Designing an antibody against a U-box domain-containing protein from Emiliania huxleyi

The surface covered by this antibody was mostly loops, with hydrophobic side chains, a helical tryptophan and several arginines among its features. It belonged to a U-box domain-containing protein from Emiliania huxleyi, and the binder was an Fv, made of a heavy chain (HC) and a light chain (LC). Every structure and outcome here came from computational prediction of the interface, and none was measured.

The target sequence was: ERPTEHICPISLQRMIEPVIAADGRTYERTAIQEWFFRGRLDSPCTREQMPHRELVPNHALRVLIRDWAQ

The starting antibody was: VH: QVQLVQSGAEVKKPGSSVKVSCRASGGNSKLIQVSWVRQAPGQGLEWMGGIHVVVQETHYAQKFQGRVTITADASTSTAYMELSSLRSEDTAVYYCARGNINPSKETGVLSYAMDYWGQGTLVTVSS VL: AIRMTQSPSSVSASVGDRVTITCRASQSINNFLAWYQQKPGKAPKLLIYSASSLWSGVPSRFSGSGSGTDFTLTISSLQPEDFATYYCQQNKTYPETFGPGTKVDIK

Co-folded model of the target and the binder:
Amino acid sequence: ERPTEHICPISLQRMIEPVIAADGRTYERTAIQEWFFRGRLDSPCTREQMPHRELVPNHALRVLIRDWAQ
Amino acid sequence: QVQLVQSGAEVKKPGSSVKVSCRASGGNSKLIQVSWVRQAPGQGLEWMGGIHVVVQETHYAQKFQGRVTITADASTSTAYMELSSLRSEDTAVYYCARGNINPSKETGVLSYAMDYWGQGTLVTVSS
Amino acid sequence: AIRMTQSPSSVSASVGDRVTITCRASQSINNFLAWYQQKPGKAPKLLIYSASSLWSGVPSRFSGSGSGTDFTLTISSLQPEDFATYYCQQNKTYPETFGPGTKVDIK
Repeated sequence: ERPTEHICPISLQRMIEPVIAADGRTYERTAIQEWFFRGRLDSPCTREQMPHRELVPNHALRVLIRDWAQ
Repeated sequence: QVQLVQSGAEVKKPGSSVKVSCRASGGNSKLIQVSWVRQAPGQGLEWMGGIHVVVQETHYAQKFQGRVTITADASTSTAYMELSSLRSEDTAVYYCARGNINPSKETGVLSYAMDYWGQGTLVTVSS
Repeated sequence: AIRMTQSPSSVSASVGDRVTITCRASQSINNFLAWYQQKPGKAPKLLIYSASSLWSGVPSRFSGSGSGTDFTLTISSLQPEDFATYYCQQNKTYPETFGPGTKVDIK
């Protein structure tokens, strides 16, 4: 079955554009952006405050997710 | 309409372990987050811990750290709580509850709540 | 852990009375507070989330207010079916914590 690391902790769907947030965890870009837009800056997983809202693409995971469907 | 159905009552001896199950069914029965809350006779509600089902990440109240293990199986929509090294003080009703996130009606801020609860499982620890 | 307190511990009131229950957190929990109703022998039920947001199917006589550390649950006109114990619960940080409960008895 598909690794759970391919699933966004917020949307609960397979990620298309995985990004790393300030908590060191990977989310679907649109899901974590919605989380911030809806007034949360804490980690969806730990509830600890994040120091910033910057998101970094997780290129390696994107490839792994895409290639799994082969 | 989601229902959470828990395993039946148990009688245990001190020093043993108990594992309580919680299965979601009906409606959109996918388990996102599950919390375990206990209530000793005549007492209030006590949060034990919870699991984020997809990421399999657990958080425990410090009082239970090292004695409680919470797990979940997304394919069967079932969560489990195992409490080890039982003592008489662990006699309680153990509830599972589904965690969900909803926007505040006033501000739109995403907020957690335990929207559905299981029926409870009485665990009696006696010598 | 964030400690939650409730006042009063119990109250006896008549049908039609206004009942007010207070809940205090040991540190700010913003609006991340829920209220639950529990009848004897039954599992708790969600009444209010996010301090003031009424859950689906909950009668409008229930309302919640407050933010930060001080919160209130109000039953505007007590009904016979409102005899229960009421718990507040913070969910801003782990571990989540409950207040000790307030028992409401109908005279």

Numbering ran sequentially along each chain. At the start, HC CDR-H1 and CDR-H2 lay over target I7, P9, L12 and C45, while CDR-H3 covered target W35 and R38 and joined the LC around target R40 and R47. Each trial was made on, and compared with, the best design so far, which I'll call the baseline.

With HC L110P introduced in the first trial, the predicted affinity held steady. The CDR-H3 leucine had rested on target W35 and R38, its backbone hydrogen bonding to target R40, and proline did the same. A compact nonpolar ring apparently served as well, but the baseline stayed as it was.

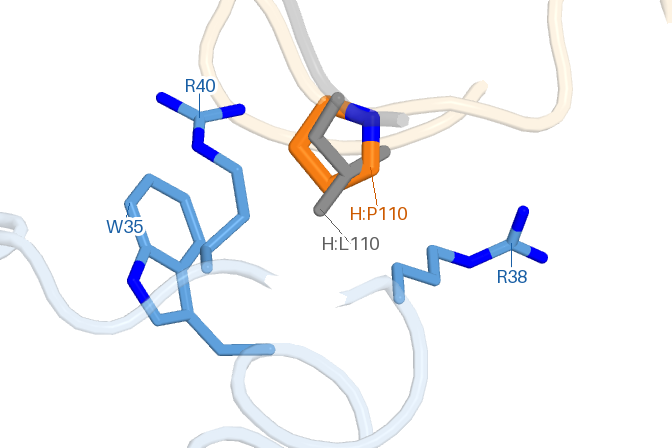
HC L110P beside target W35, R38 and R40, with the old side chain gray, the new one orange and target residues blue. These views use one predicted model apiece and draw its polar contacts as dashes; only those that persist from model to model count as bonds in the text.

What was modeled next was HC E57L with LC F32L, and it appeared to leave binding unaffected. In CDR-H2, position 57 traded a salt bridge with target R25 for packing on target C45 and T46. In CDR-L1, leucine lay against target R40 as phenylalanine had. The salt bridge seemed replaceable, though the two swaps might have offset each other.

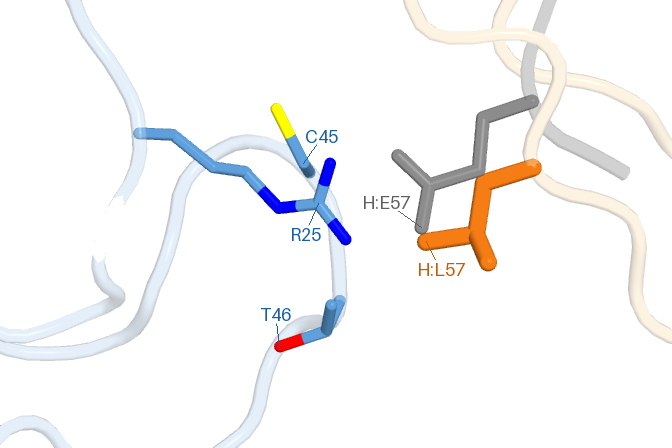
HC E57L with target R25, C45 and T46.

The sequence containing HC G108E and L110V was predicted to bind with about the same tightness. Glutamate, like glycine, only grazed target R38, so the opposite charges formed no salt bridge. Valine gave up packing on R38 but kept target W35 and the backbone bond to target R40, which may have been what mattered at 110.

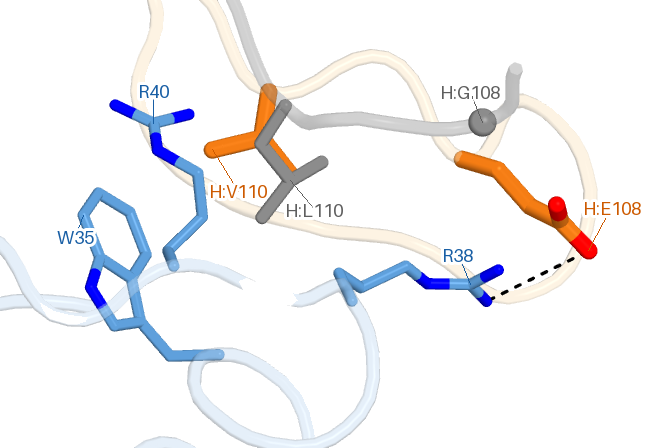
HC L110V and G108E with target W35, R38 and R40.

HC I101V with S111N weakened predicted binding. Both lay in CDR-H3, where the isoleucine had packed on target W35 and the serine had just brushed target R40. The variant could not be placed reliably. A shorter side chain might have covered the tryptophan less well, but I couldn't separate that from the effect of the asparagine.

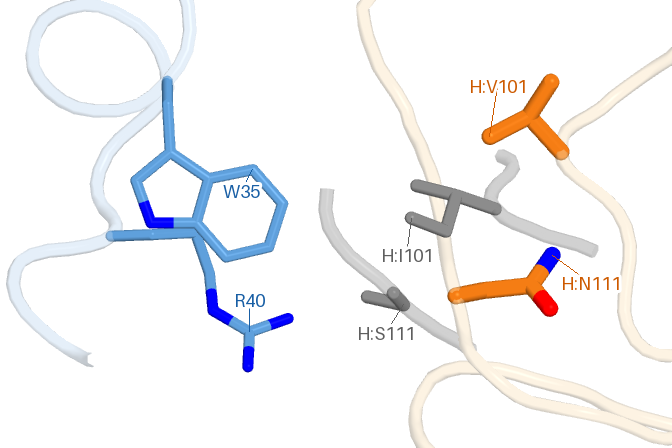
HC I101V and S111N, laid onto the earlier design's pose, with target W35 and R40.

Then came LC Y94Q, and relative to the baseline, computed binding was essentially unchanged. This CDR-L3 tyrosine had packed on target T46 and R47 and hydrogen bonded to the arginine. Glutamine kept only the packing on R47, suggesting that the ring and its hydrogen bond contributed little.

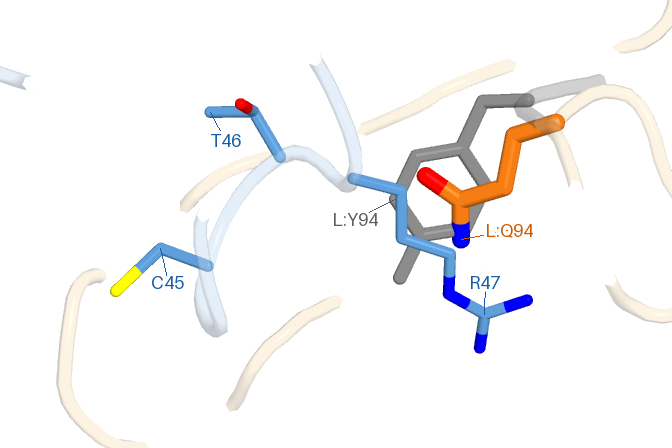
LC Y94Q with target C45, T46 and R47.

When HC V55M and P103E were introduced, the predicted verdict was impairment. The CDR-H2 valine had sat on target P9, and the CDR-H3 proline had been at the fringe of target R38. No trustworthy pose emerged. Methionine may have been too long for the space, or removing proline may have loosened its loop.

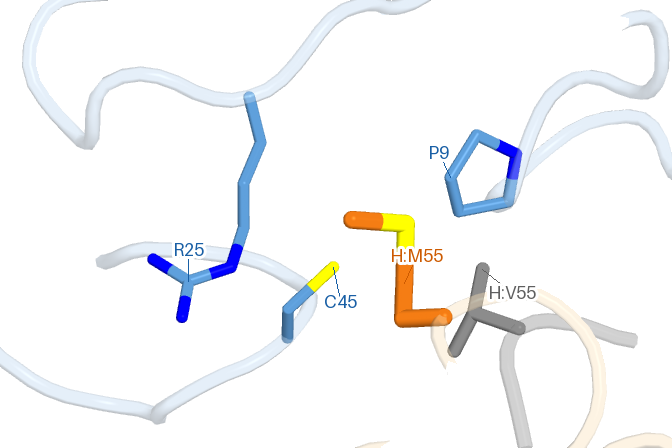
HC V55M with target P9, R25 and C45.

With HC Y112I introduced, the predicted affinity fell sharply. This CDR-H3 tyrosine had packed on target W35 and R47 and hydrogen bonded to the backbone of target P44. The variant's placement was uncertain, but a branched aliphatic side chain could offer neither the hydroxyl nor the broad aromatic face that suits tryptophan and arginine.

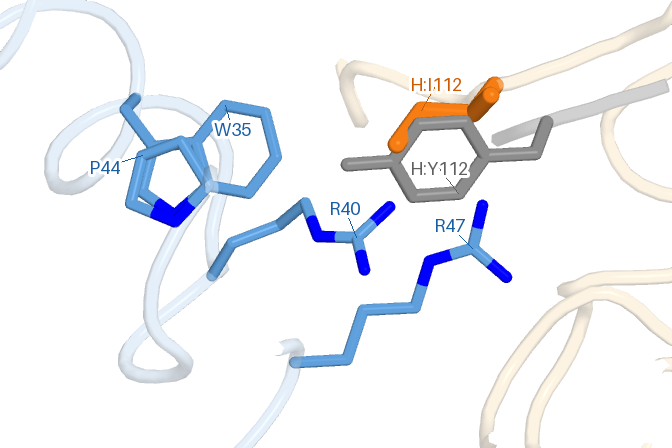
HC Y112I with target W35, R40, P44 and R47.

The next model carried HC H52R and G108K, which appeared to impair binding severely. The CDR-H2 histidine had packed on target C45, while the glycine had hardly reached target R38. There was no dependable pose to inspect. Adding positive charges opposite an arginine-rich surface was a plausible cause, as was the added bulk.

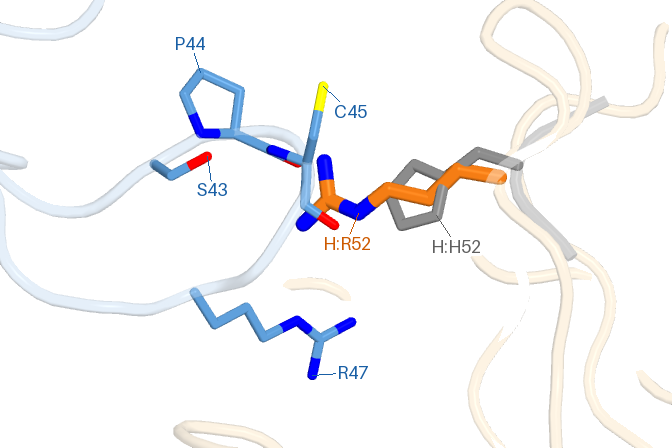
HC H52R, laid onto the earlier design's pose, with target S43, P44, C45 and R47.

The sequence containing LC F32P was predicted to bind more loosely. Phenylalanine had lain against target R40, and the proline variant gave no convincing pose. Since leucine had been tolerated here in a paired swap, the likelier trouble was proline's short reach or its constraint on CDR-L1, more than lost aromaticity.

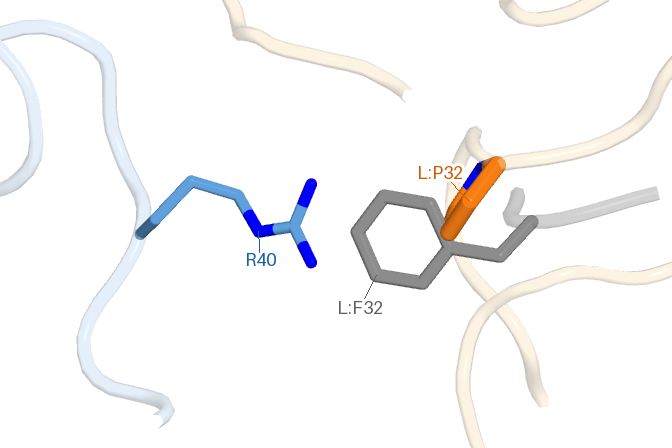
LC F32P with target R40.

HC V54I with V55A improved predicted binding. Position 54 went from packing on target I7 and L12 to packing on I7 and P9, while 55 moved from target P9 to C45. Elsewhere, HC K30 met target L12, HC E57 met target T46, and HC Q33 hydrogen bonded to target R47. A larger residue beside a smaller one perhaps fitted this nonpolar patch better. Neither swap could be credited alone, and both entered the baseline.

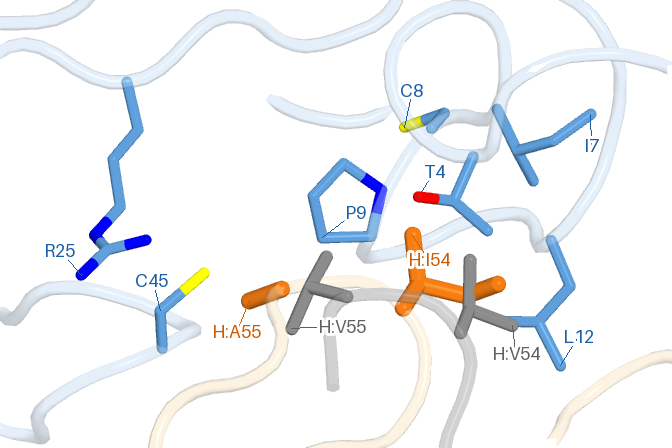
HC V54I and V55A with target I7, P9, L12 and C45 among the surrounding residues.

Next was HC I32L, and relative to that new baseline, computed binding improved greatly. This CDR-H1 position packed on target L12 both before and after, so the contacts did not explain the gain. Leucine branches farther from the backbone than isoleucine, and it may have fitted the target's leucine more comfortably. The swap was carried forward.

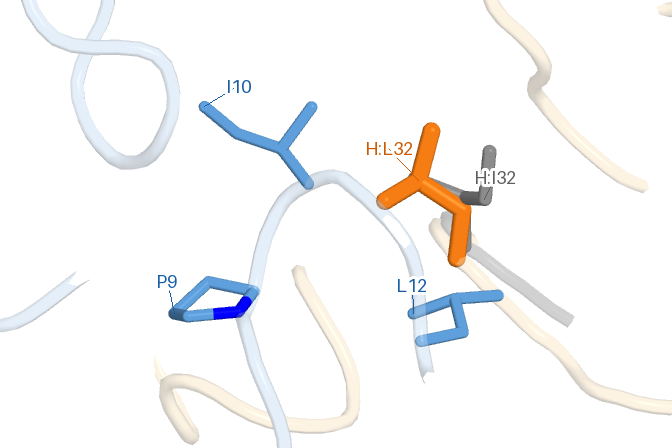
HC I32L with target P9, I10 and L12.

When HC E57V and LC E96D were introduced, the predicted verdict was improvement. Valine dropped the salt bridge to target R25 but stayed on target T46, which HC H59 now packed against too. In CDR-L3, the shorter aspartate preserved the salt bridge to target R47. Some contacts disappeared, including the hydrogen bonds from HC Q33 to target R47 and from HC Y112 to target P44. As with leucine earlier, a nonpolar residue seemed acceptable at 57, though the gain belonged to the pair. Both swaps joined the baseline.

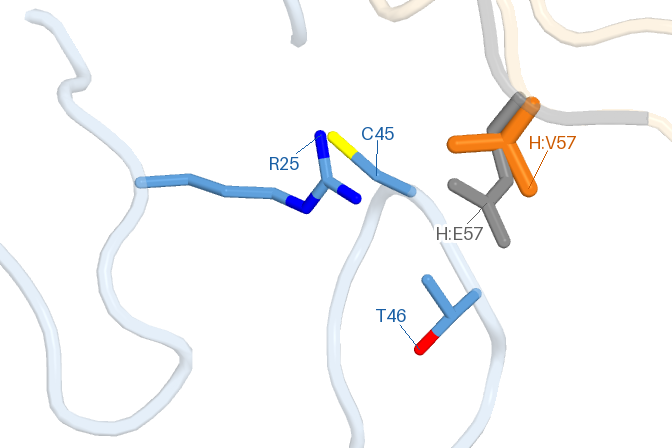
HC E57V with target R25, C45 and T46.

With HC Y112S introduced, the predicted affinity dropped steeply. In this baseline the tyrosine packed on target R40 and R47. Serine scarcely reached R47, and HC L110 also lost its packing on R40. With the bond to target P44 already gone, this pointed to the large ring as the tyrosine's main contribution.

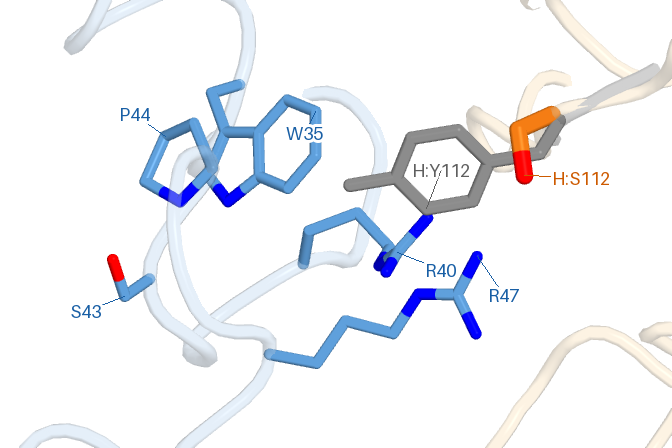
HC Y112S with target W35, R40, S43, P44 and R47.

What was modeled next was HC Q33W with H52L, and it appeared to damage binding badly. The CDR-H1 glutamine had been marginally near target P44 and R47, and tryptophan merely skimmed target C45. By now the histidine packed on target P9 and C45 and hydrogen bonded to the P9 backbone, whereas leucine kept only C45. HC V57 also left target T46. Histidine's compact, polar ring may have been hard to replace, although neither swap at 52 was tested alone.

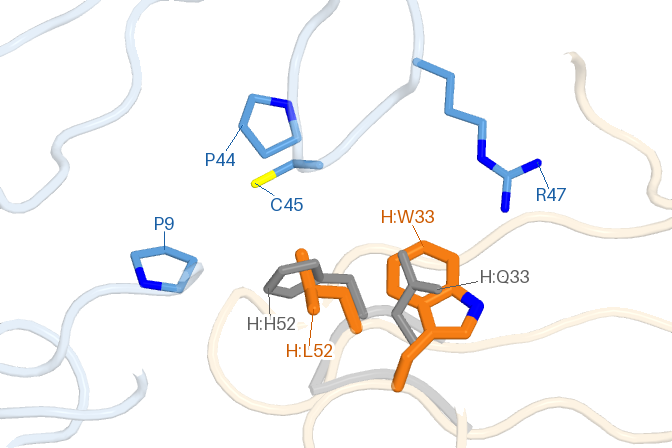
HC H52L and Q33W with target P9, P44, C45 and R47.

The sequence containing LC Y94N was predicted to bind about as tightly as the baseline. Tyrosine's packing on target R47 gave way to only glancing contact with T46 and R47. Like glutamine before it, asparagine suggested that little depended on this ring, and the baseline was unchanged.

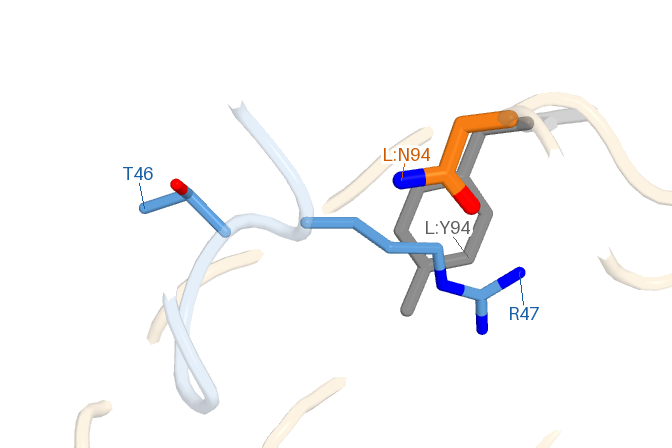
LC Y94N with target T46 and R47.

HC V109S weakened predicted binding. The CDR-H3 valine had only lightly touched target R38 and R40, and serine stayed just within reach of R38. Such faint contacts hardly accounted for the loss, so valine may have helped shape the loop.

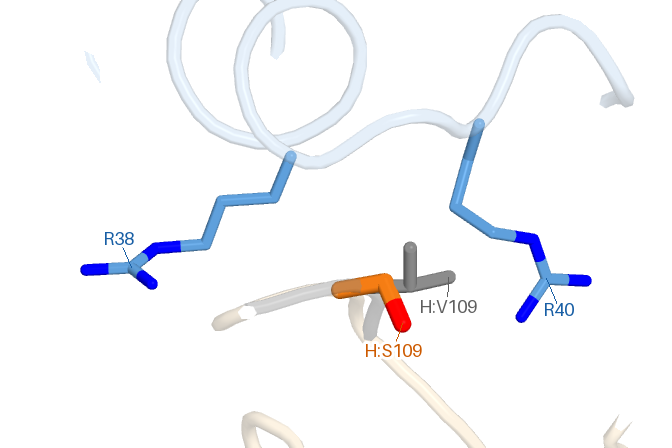
HC V109S with target R38 and R40.

Then came HC G108D with Y112L, and computed binding deteriorated greatly. Aspartate only brushed target E34 and R38, and leucine packed on target W35 and R47, where tyrosine had held R40 and R47. HC I101 lost W35, and HC L110 lost a backbone bond to R38. New backbone bonds from LC N91 and K92 to target R40 evidently did not compensate. The result matched the other replacements of this tyrosine, though the aspartate could have contributed.

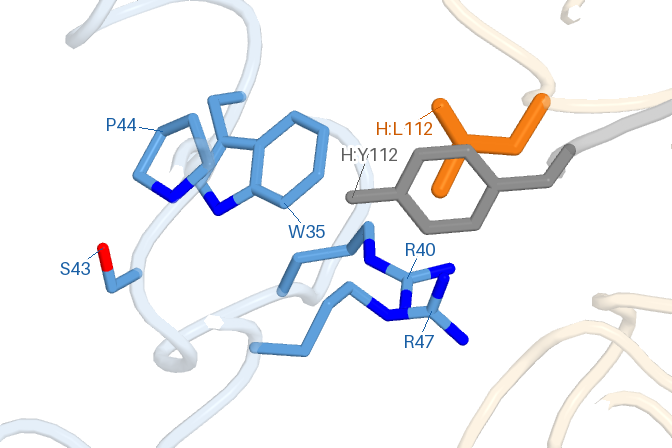
HC Y112L with target W35, R40, S43, P44 and R47.

When HC G108L and LC Y94E were introduced, the predicted verdict was severe impairment. Leucine made no consistent target contact, where glycine had grazed R38. Glutamate kept the packing on target R47 and added a salt bridge, but the antibody shifted. The LC gained contacts with target G39 and R40, while HC K30 lost target L12 and HC I54 lost target I7. Either swap could have caused the move, and the salt bridge apparently did not make up for it.

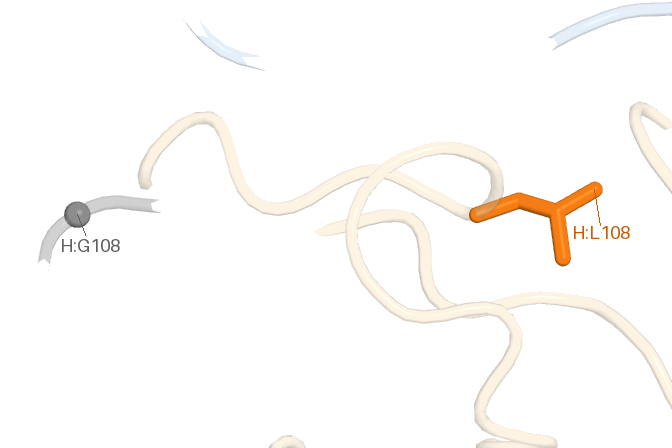
HC G108L, with the old binder laid onto the new pose and no target residue close enough to draw.

The best design overall therefore carried HC I32L, V54I, V55A and E57V, together with LC E96D. It had a confidently modeled interface and was predicted to bind far better than the starting antibody.

Its sequence was: VH: QVQLVQSGAEVKKPGSSVKVSCRASGGNSKLLQVSWVRQAPGQGLEWMGGIHVIAQVTHYAQKFQGRVTITADASTSTAYMELSSLRSEDTAVYYCARGNINPSKETGVLSYAMDYWGQGTLVTVSS VL: AIRMTQSPSSVSASVGDRVTITCRASQSINNFLAWYQQKPGKAPKLLIYSASSLWSGVPSRFSGSGSGTDFTLTISSLQPEDFATYYCQQNKTYPDTFGPGTKVDIK

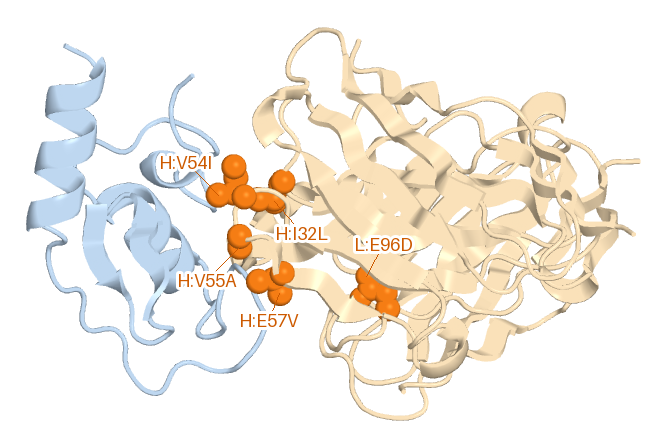
The whole final complex, with the target pale blue, the binder pale orange and side chains that differ from the start as orange spheres.

So what did this target want? Over target I7, P9, L12, C45 and T46, the predictions favored closely fitted nonpolar side chains: leucine at HC 32, the clearest single gain, isoleucine and alanine together at HC 54 and 55, and valine at HC 57, alongside the histidine at HC 52. Around target W35, R38, R40 and R47, they favored keeping the aromatic HC Y112 above all, with HC I101 and V109, a nonpolar residue at HC 110, and phenylalanine or perhaps leucine at LC 32. The best design also kept an acid at LC 96 to pair with target R47, while LC 94 accepted neutral polar residues.

The predictions argued against small or aliphatic residues at HC 112, serine at HC 109 and proline at LC 32. Less certainly, because the swaps came in pairs, they discouraged replacing HC H52 and adding bulk at HC 33 or 55 or positive charge at HC 108. On this arginine-rich surface, they favored a good fit over extra salt bridges.